Minibinder variants against a replication-associated protein

The surface that the binder covered on its target, a replication-associated protein, was the face of a group of strands, together with the helices and loops around them. The binder was a helical miniprotein of 94 residues.

Target sequence: MAERELAMPGSQVRGWIGTLFVEENADIAQWMENLQKEGVVEFICGQKERCPTTERLHLQFIVQFARSTTLGGVRKRVHAQAHWEPVYGSMAQAKAYCTKEETRVDGPWEFGQMSMQGKRRGLDDAVEAVKGGMPLHEVAAEYSLAWVSHGRGLTSLRQQLGLESDRRRFGPDGPEVWVLWGPTGTGKSRFAAERWPDAFWKAPDDKWWDGYRGQETVVIDDFKDYGMRLIDMQRLLDRYPLWVEVKGGSIPMLATRYVLTSNTPPSEWYVKADPGRTLERRVNEYAARFGRLIHCVEGWEPPGDSVAEVAVAEVPGNTRQELQPSPVDDPLSWRPYDF

Starting binder sequence: MSENEKRVIEILKEMLAILKEMRAKAPEPDEKIENAIKILEKRISLWESGEMQGTRDEYRESFRTGLLDVYEVLNKNPKGADLYWELFVVYREL

Folding the sequences together gives this model.
């Protein structure tokens, strides 16, 4: 027996879920705190639960080590009597499982800091995060090693999944478009920055959207029609799902508000490439109709936060195609750590 | 019945045999051993009758609920602990 190891799972991971019978009066919080303070674990979190069928009390808890350990290691260092399961998925999801209020009798207790470093996270964990709808920039941060080696594949997988959370959603009036045009130095960019401080600012002469992280507002400052292709602008200022290019792949465009500043009016954009004036018509439909096409001359005054619809031309819009409502995606609504 | 389901029944019966061996060697009657035997006998009966038609989640949750009482006893026996872990692996494949 001593010469032959048990047929244990081959996992060597930092995170482990434990289930351990406890006595009614055990000082669980002190035991957990001591494990963390003594450096046995880097993080420990859990709660007392009562089994609905046997009525016995158990501690449902999660531990994270500074370095990966095996089943034999966690049994030796933490508790040999606990049933242990390796965390293959998100530590956050496993923590949520171990702190569910529905089954709680006492606690929860939490000691230490949960590490979100990517160096111990495998490709399988990154794939599950992508399938669960985690924003790609968060996948890159939490699963950095997997991202460096497989980021293109993870992005391609995300695109193939067709998640509803990757589709930009519009109300019945379509995208909110603002166009501020006029001479340099009239405060167009300052207005945009002050009105929408969380906006992503896209470089106007570059096809790459690097740095976009799903911000609701996009600003294209100093827009010039020779810096961006007509087709790209037509797709951007439309109501359909869109993926934009970044170096190394593509990401979903989730903005519903698009703000352009320019020295020229929309009537001068793409004159040769757009003989049908399709982009100007969209600016009229999504900006001018709502008072969002603004000629910024010296001394102009910015509109208030709730600019009323300007009845320049009322469109009889009974035939607009409405987007289907997307279901709410909540990573915590997925099953917690599961086999 | 699938191969994995047959394997589950085989493992449960081996675990039961170990528990009965532990009962026979106990110096006095042990309530925990008796309870573990009853749990396994019921599980084997349910599996053989086809009544264990749970979801994957229900199978996995049993390792944190009713089977935990069996684990508490079997974990004291190296061969029993091995079988418990083998059951866990097979359940993941169901």
């Amino acid at each position: 027996m001593a010469e032959r190891e048990l047929a244990m799972p081959g996992s060597q991971v930092r995170g482990w879920i434990g289930t351990l019978f406890v006595e009614e009066n055990a000082d669980i919080a002190q035991w957990m705190e001591n494990l963390q303070k003594e450096g046995v674990v880097e993080f420990i979190c859990g709660q007392k639960e009562r089994c609905p069928t046997t009525e016995r009390l158990h501690l449902q808890f999660i531990v994270q080590f500074a370095r990966s350990t095996t089943l034999g290691g966690v049994r030796k260092r933490v508790h040999a009597q606990a049933h242990w399961e390796p965390v293959y998925g998100s530590m956050a999801q496993a923590k949520a499982y171990c702190t569910k209020e529905e089954t709680r009798v006492d606690g929860p207790w939490e000691f230490g800091q949960m590490s979100m470093q990517g160096k111990r996270r495998g490709l399988d964990d990154a794939v599950e995060a992508v399938k669960g709808g985690m924003p790609l920039h968060e996948v890159a941060a939490e699963y950095s090693l997997a991202w460096v080696s497989h980021g293109r594949g993870l992005t391609s997988l995300r695109q193939q999944l067709g998640l509803e959370s990757d589709r930009r959603r519009f109300g019945p009036d379509g995208p909110e478009v603002w166009v501020l045009w006029g001479p340099t130095g009239t405060g167009k960019s300052r207005f945009a920055a002050e009105r929408w401080p969380d906006a992503f600012w896209k470089a106007p002469d570059d096809k790459w959207w690097d740095g976009y992280r799903g911000q609701e507002t996009v600003v294209i400052d100093d827009f010039k029609d020779y810096g961006m292709r007509l087709i790209d602008m037509q797709r951007l200022l439309d109501r359909y799902p869109l993926w934009v290019e970044v170096k190394g792949g593509s990401i979903p465009m989730l903005a519903t508000r698009y703000v352009l500043t320019s020295n020229t009016p929309p009537s001068e954009w793409y004159v040769k490439a757009d003989p049908g004036r399709t982009l100007e018509r969209r600016v009229n439909e999504y900006a001018a109709r709502f008072g969002r096409l603004i000629h910024c001359v010296e001394g102009w005054e910015p509109p208030g936060d709730s600019v009323a619809e300007v009845a320049v031309a009322e469109v009889p819009g009974n035939t607009r195609q409405e987007l289907q409502p997307s279901p709410v995606d909540d990573p915590l609504s997925w099953r917690p750590y599961d086999f | 019945m699938s191969e994995n389901e047959k394997r589950v029944i085989e493992i449960l019966k081996e675990m039961l045999a170990i528990l009965k061996e532990m009962r026979a060697k106990a110096p006095e009657p042990d309530e925990k051993i008796e309870n573990a035997i009853k749990i396994l006998e019921k599980r084997i009966s349910l599996w053989e009758s086809g009544e264990m038609q749970g979801t994957r989640d229900e199978y996995r949750e049993s390792f944190r609920t009713g089977l935990l009482d069996v684990y508490e006893v079997l974990n004291k026996n190296p061969k029993g602990a091995d079988l418990y872990w083998e059951l866990f692996v097979v359940y993941r494949e169901l």

Every structure and outcome here came from prediction, and no affinity was measured. Each design was made from the running best, initially the starting binder, and compared with it. Residues belong to the binder unless marked as the target's.

Design 1. K32Y+R60I+E61A changed three charged residues. K32, on helix 2, lay near the like charge of target R56. On helix 3, R60 had no lasting partner, while E61 hydrogen-bonded to target Y97. Our calculations indicated that the combination strongly disfavored complex formation, and it was dropped. The binder could not be placed reliably on the target. Losing the hydrogen bond may have mattered, but the effects of the replacements could not be separated.

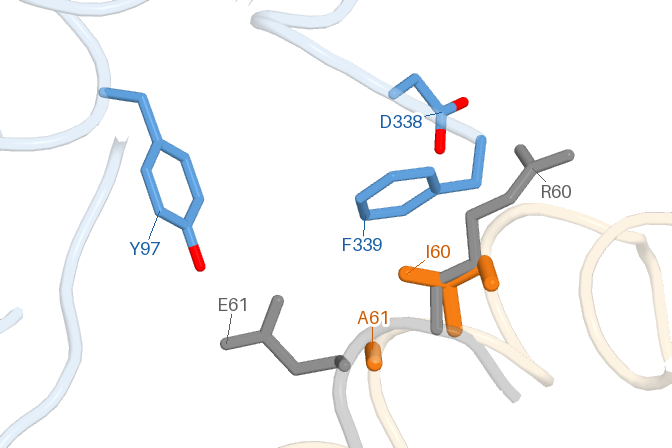
R60I and E61A laid onto the earlier pose beside target Y97, D338 and F339, with old side chains in gray, new ones in orange and target residues in blue. Here and below, any dashes link polar atoms that lie close in one sampled model; the text follows the consensus of the predictions, so the two can differ.

Design 2. E72S replaced a helix 4 glutamate that rested against target F21 and formed a salt bridge with target R56. Following this replacement, the complex was predicted to be far less stable, and E72 stayed. No dependable binding arrangement emerged. Serine is short and uncharged, so it probably could neither cover the aromatic ring nor pair with the arginine.

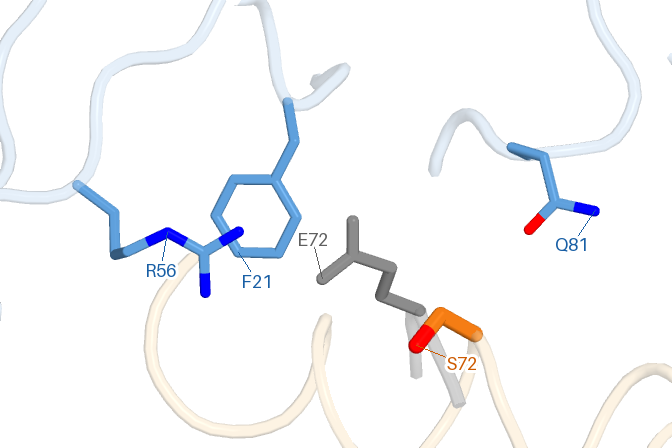
E72S with target F21, R56 and Q81.

Design 3. Y71S altered the neighboring position on helix 4. The tyrosine hydrogen-bonded to target R75 and the backbone of target A82, and lay against target A82 and H83. Carrying Y71S, the binder was expected to attach much less firmly, so the running best stood. Its position on the target was uncertain. Serine retained a hydroxyl, but presumably could not reach the same partners without the ring.

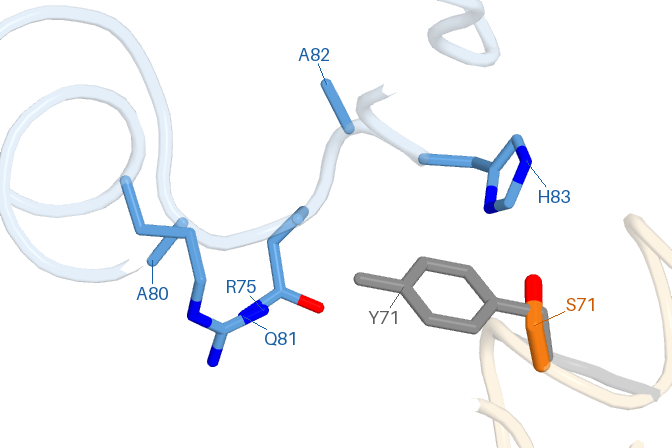
Y71S laid onto the earlier pose, with target R75, A82 and H83.

Design 4. Y71A put a methyl side chain in place of the same tyrosine, beside target R75, A82 and H83. The calculations indicated that this heavily disfavored complex formation, and Y71 was retained. Again there was no trustworthy model of the interface. Together, serine and alanine suggested that this site needed a large side chain, although they did not distinguish the value of the ring from that of its hydrogen bonds.

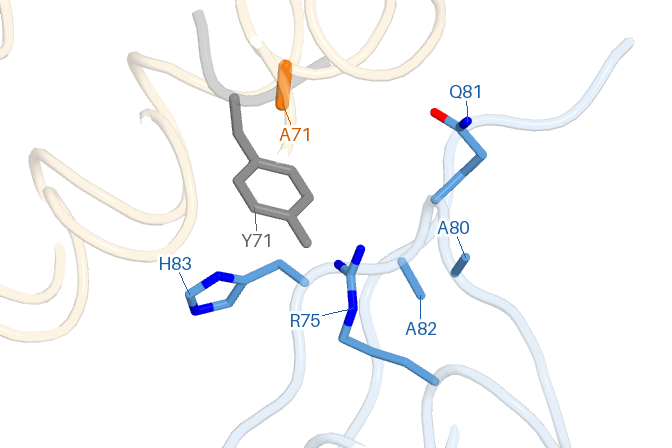
Y71A with target R75, A80, Q81, A82 and H83.

Design 5. K32S exchanged the helix 2 lysine near target R56 for a small, neutral residue. Following the replacement, the modelled complex was less stable, and K32 stayed. The binder's placement was unresolved. Removing a positive charge near an arginine should ease repulsion, so the contacts did not explain this result. Serine's weaker preference for helices was one possible cause.

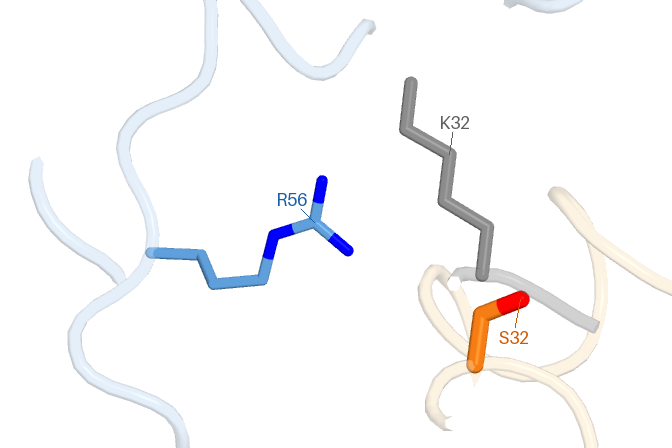
K32S with target R56.

Design 6. L68I swapped a helix 4 leucine, seated on target T19 and F21, for its isomer. With isoleucine there, the binder was predicted to hold the target far less firmly, and the design was set aside. New contacts could not be assigned with confidence. Isoleucine is similarly hydrophobic but branches next to the backbone, which may have fitted poorly between the helix and the target's strands.

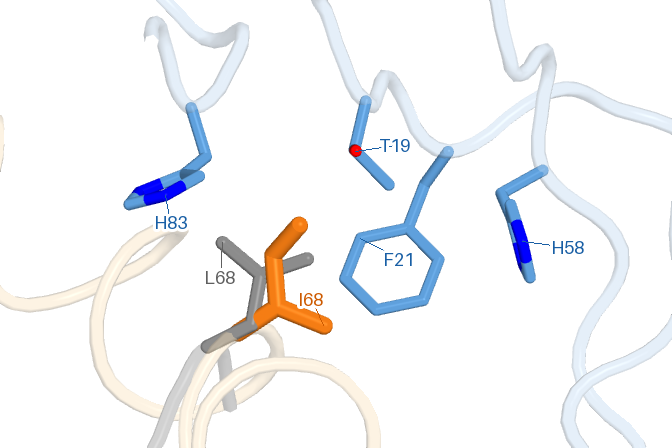
L68I with target T19, F21, H58 and H83.

Design 7. R60E+F63M+D69P spanned helices 3 and 4. R60 had no regular target contact, F63 leaned on target H83, and D69 touched target F21 while forming a salt bridge with target R56. Our calculations indicated that the set strongly favored complex formation, and it became the running best. The binder shifted: E60 grazed target E85, M63 lightly touched target H83 and E85, and P69 lay against target F21. The salt bridge from position 69 was gone, as was a hydrogen bond from R64 to target Y97. Proline is often tolerated near the start of a helix and may have offered the aromatic ring a better, nonpolar partner, but no single replacement could be credited.

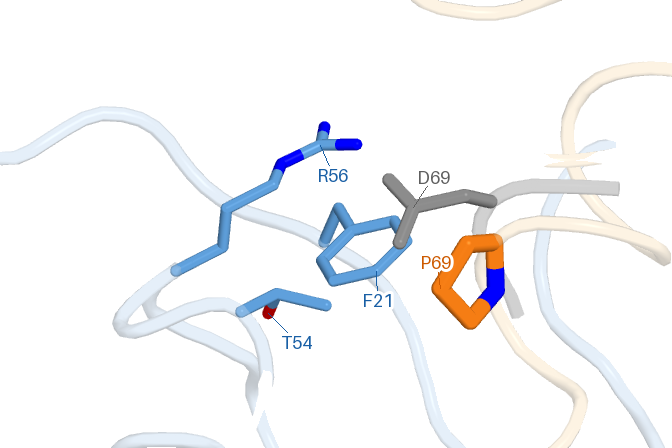
D69P with target F21, T54 and R56.

Design 8. N75L+W85F+F88H involved helices 4 and 5. N75 hydrogen-bonded to target R75, Q81 and the backbone of target A80. W85 contacted target M8 and L71, and F88 covered target E85 and P86. After these replacements, the complex was computed to be much less stable, and none was kept. No reliable pose was found. Leucine's side chain cannot hydrogen-bond, phenylalanine is smaller than tryptophan, and histidine is more polar than phenylalanine; any of these could have contributed.

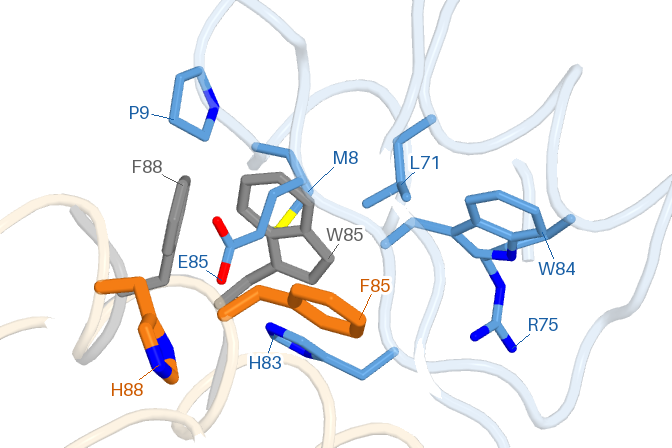
W85F and F88H laid onto the earlier pose, with target M8, L71, H83 and E85.

Design 9. L68K+E72D+R92M replaced the leucine on target T19 and F21, the glutamate that met target F21 and R56, and a helix 5 arginine lying against target Y88. Carrying all three, the binder was expected to attach far more weakly, and the running best was unchanged. The interface could not be modelled with confidence. Lysine probably brought charge onto a largely nonpolar patch, and aspartate may have been too short for the salt bridge, but no replacement was tested alone.

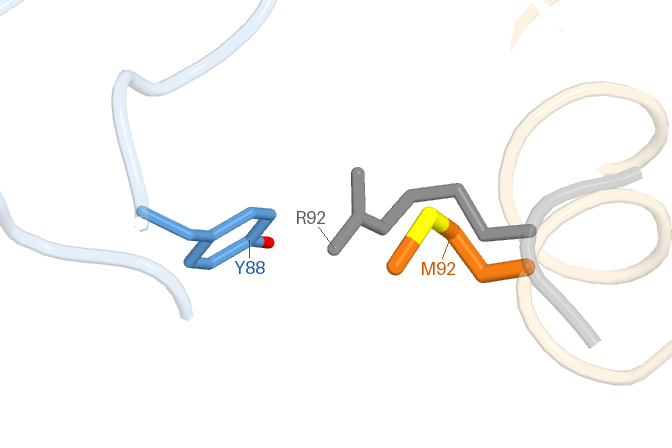
R92M laid onto the earlier pose, with target Y88.

Design 10. D82E lengthened an acidic side chain on helix 5 that only brushed target R4. The calculations indicated that it favored complex formation, and it was carried forward in the running best. E82 had no persistent contact with the target, so the interface offered no explanation. Glutamate suits helices better than aspartate and may have steadied the binder itself.

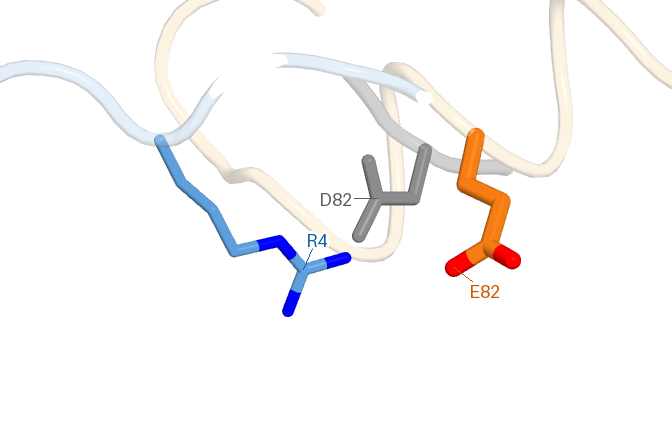
D82E with target R4.

Design 11. S62V+L68F+P69W enlarged three side chains. S62, on helix 3, touched target F339 and hydrogen-bonded to its backbone. L68 sat on target T19 and F21, and P69 shared the latter. Following these replacements, the predicted complex was far less stable, and the design was dropped. Its geometry was too uncertain to read. Two adjacent aromatic residues may have crowded target F21, though loss of the serine's hydrogen bond could also have counted.

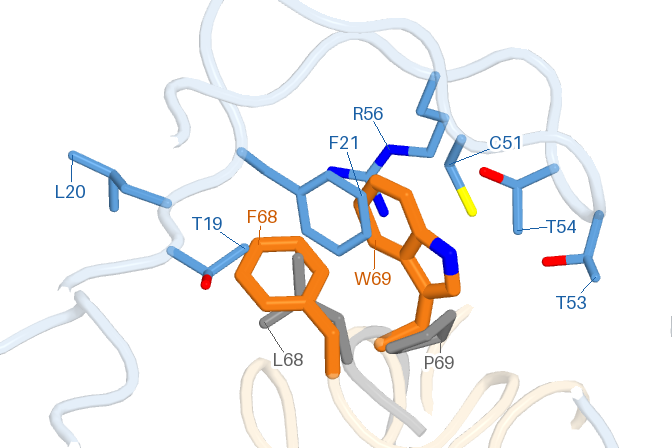
L68F and P69W laid onto the earlier pose, with target T19, F21, T54 and R56.

Design 12. E60I replaced the helix 3 glutamate that grazed target E85. Carrying it, the binder was predicted to attach more firmly, and this became the running best. I60 still made only marginal contact with target E85, but the binder moved, bringing E58 and Y59 against target W334 and E61 against target Y97. Removing a negative charge near another may have allowed this seating. If so, design 7 had improved despite E60. The result also suggested that the loss in design 1 lay with the replacements accompanying I60, although the background differed.

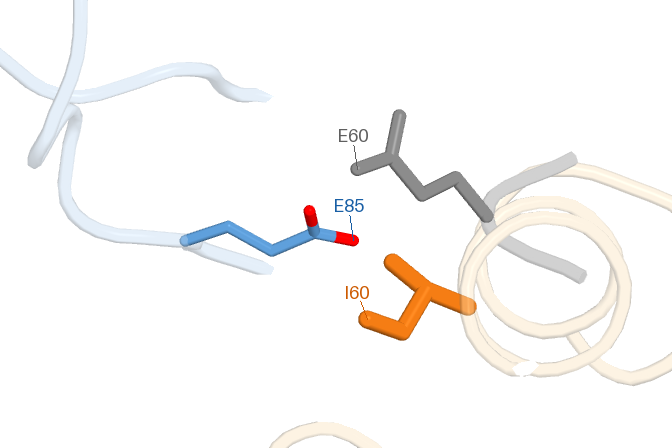
E60I with target E85.

Design 13. L68M placed an unbranched hydrophobic residue where leucine met target T19 and F21. Our calculations indicated that it was roughly neutral toward complex formation, so the running best kept L68. M68 held both contacts and also reached target H83, while the pose shifted and W85 lost touch with target W16. Flexible methionine could presumably adapt to a space that seemed less suited to isoleucine, and perhaps to lysine or phenylalanine.

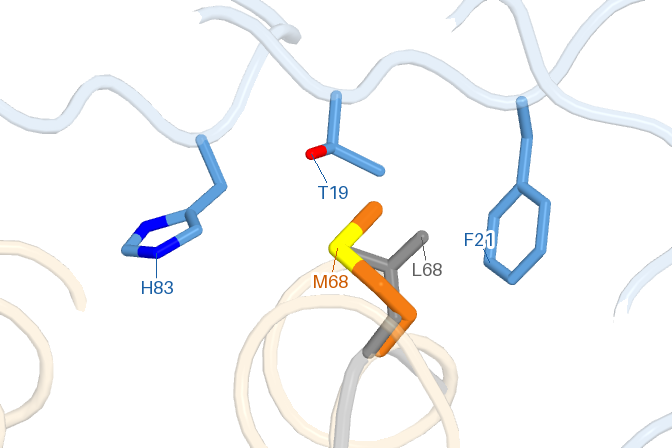
L68M with target T19, F21 and H83.

Design 14. T65E+W85D+R92A changed a loop threonine that touched target C51, the tryptophan nestled among target M8, W16, L71 and P86, and the arginine on target Y88. Following these replacements, the modelled complex was much less stable, and the running best stood. E65 contacted target P52 and made a backbone hydrogen bond to target T53, but approached the like charge of target E49. D85 only skimmed target L71, R75 and H83, and A92 had no consistent partner. The binder also shifted, taking M52, E58 and Y59 off target W334. Trading a large ring for a small acid in a hydrophobic site was a plausible cause, though not an isolated one.

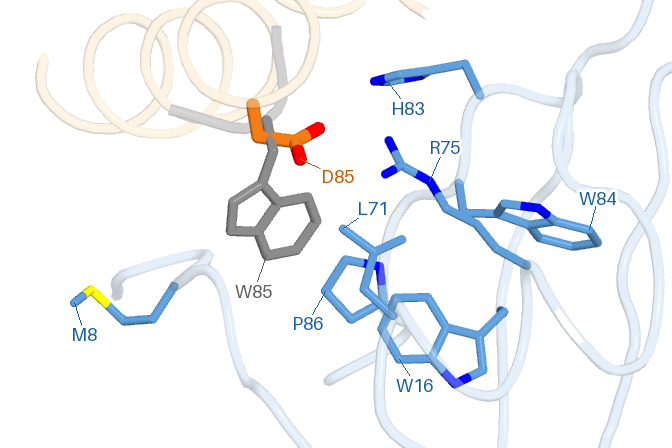
W85D with target M8, W16, L71, R75, H83 and P86.

The best overall was design 12, which differed from the start by R60I+F63M+D69P+D82E. It ranked far above the starting binder, and its interface was predicted with confidence.

Final binder sequence: MSENEKRVIEILKEMLAILKEMRAKAPEPDEKIENAIKILEKRISLWESGEMQGTRDEYIESMRTGLLPVYEVLNKNPKGAELYWELFVVYREL

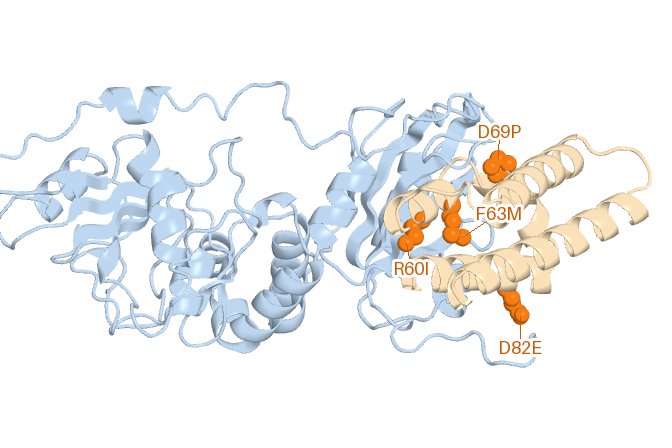
The whole final complex, with the target in pale blue, the binder in pale orange and the side chains that differ from the start as orange spheres.

For this target, the predictions favored a closely fitted helix 4. Single replacements gave the clearest support to leucine or methionine at 68, over target T19 and F21; tyrosine at 71, reaching target R75, A82 and H83; and glutamate at 72, paired with target R56. Evidence from combined replacements also favored proline at 69 with methionine at 63, a hydrogen-bonding asparagine at 75, tryptophan at 85 in the target's hydrophobic patch, and phenylalanine at 88. Toward the edges, the predictions preferred isoleucine to glutamate at 60, glutamate to aspartate at 82, and lysine to serine at 32. In the best model, helix 3 lay against target Y97 and W334, with R64 forming a salt bridge to target E85 and again hydrogen-bonding to target Y97. The predictions disfavored small residues at 71 or 72 and isoleucine at 68, and, less certainly, charge at 68 or 85 and bulky aromatic residues at 68 and 69.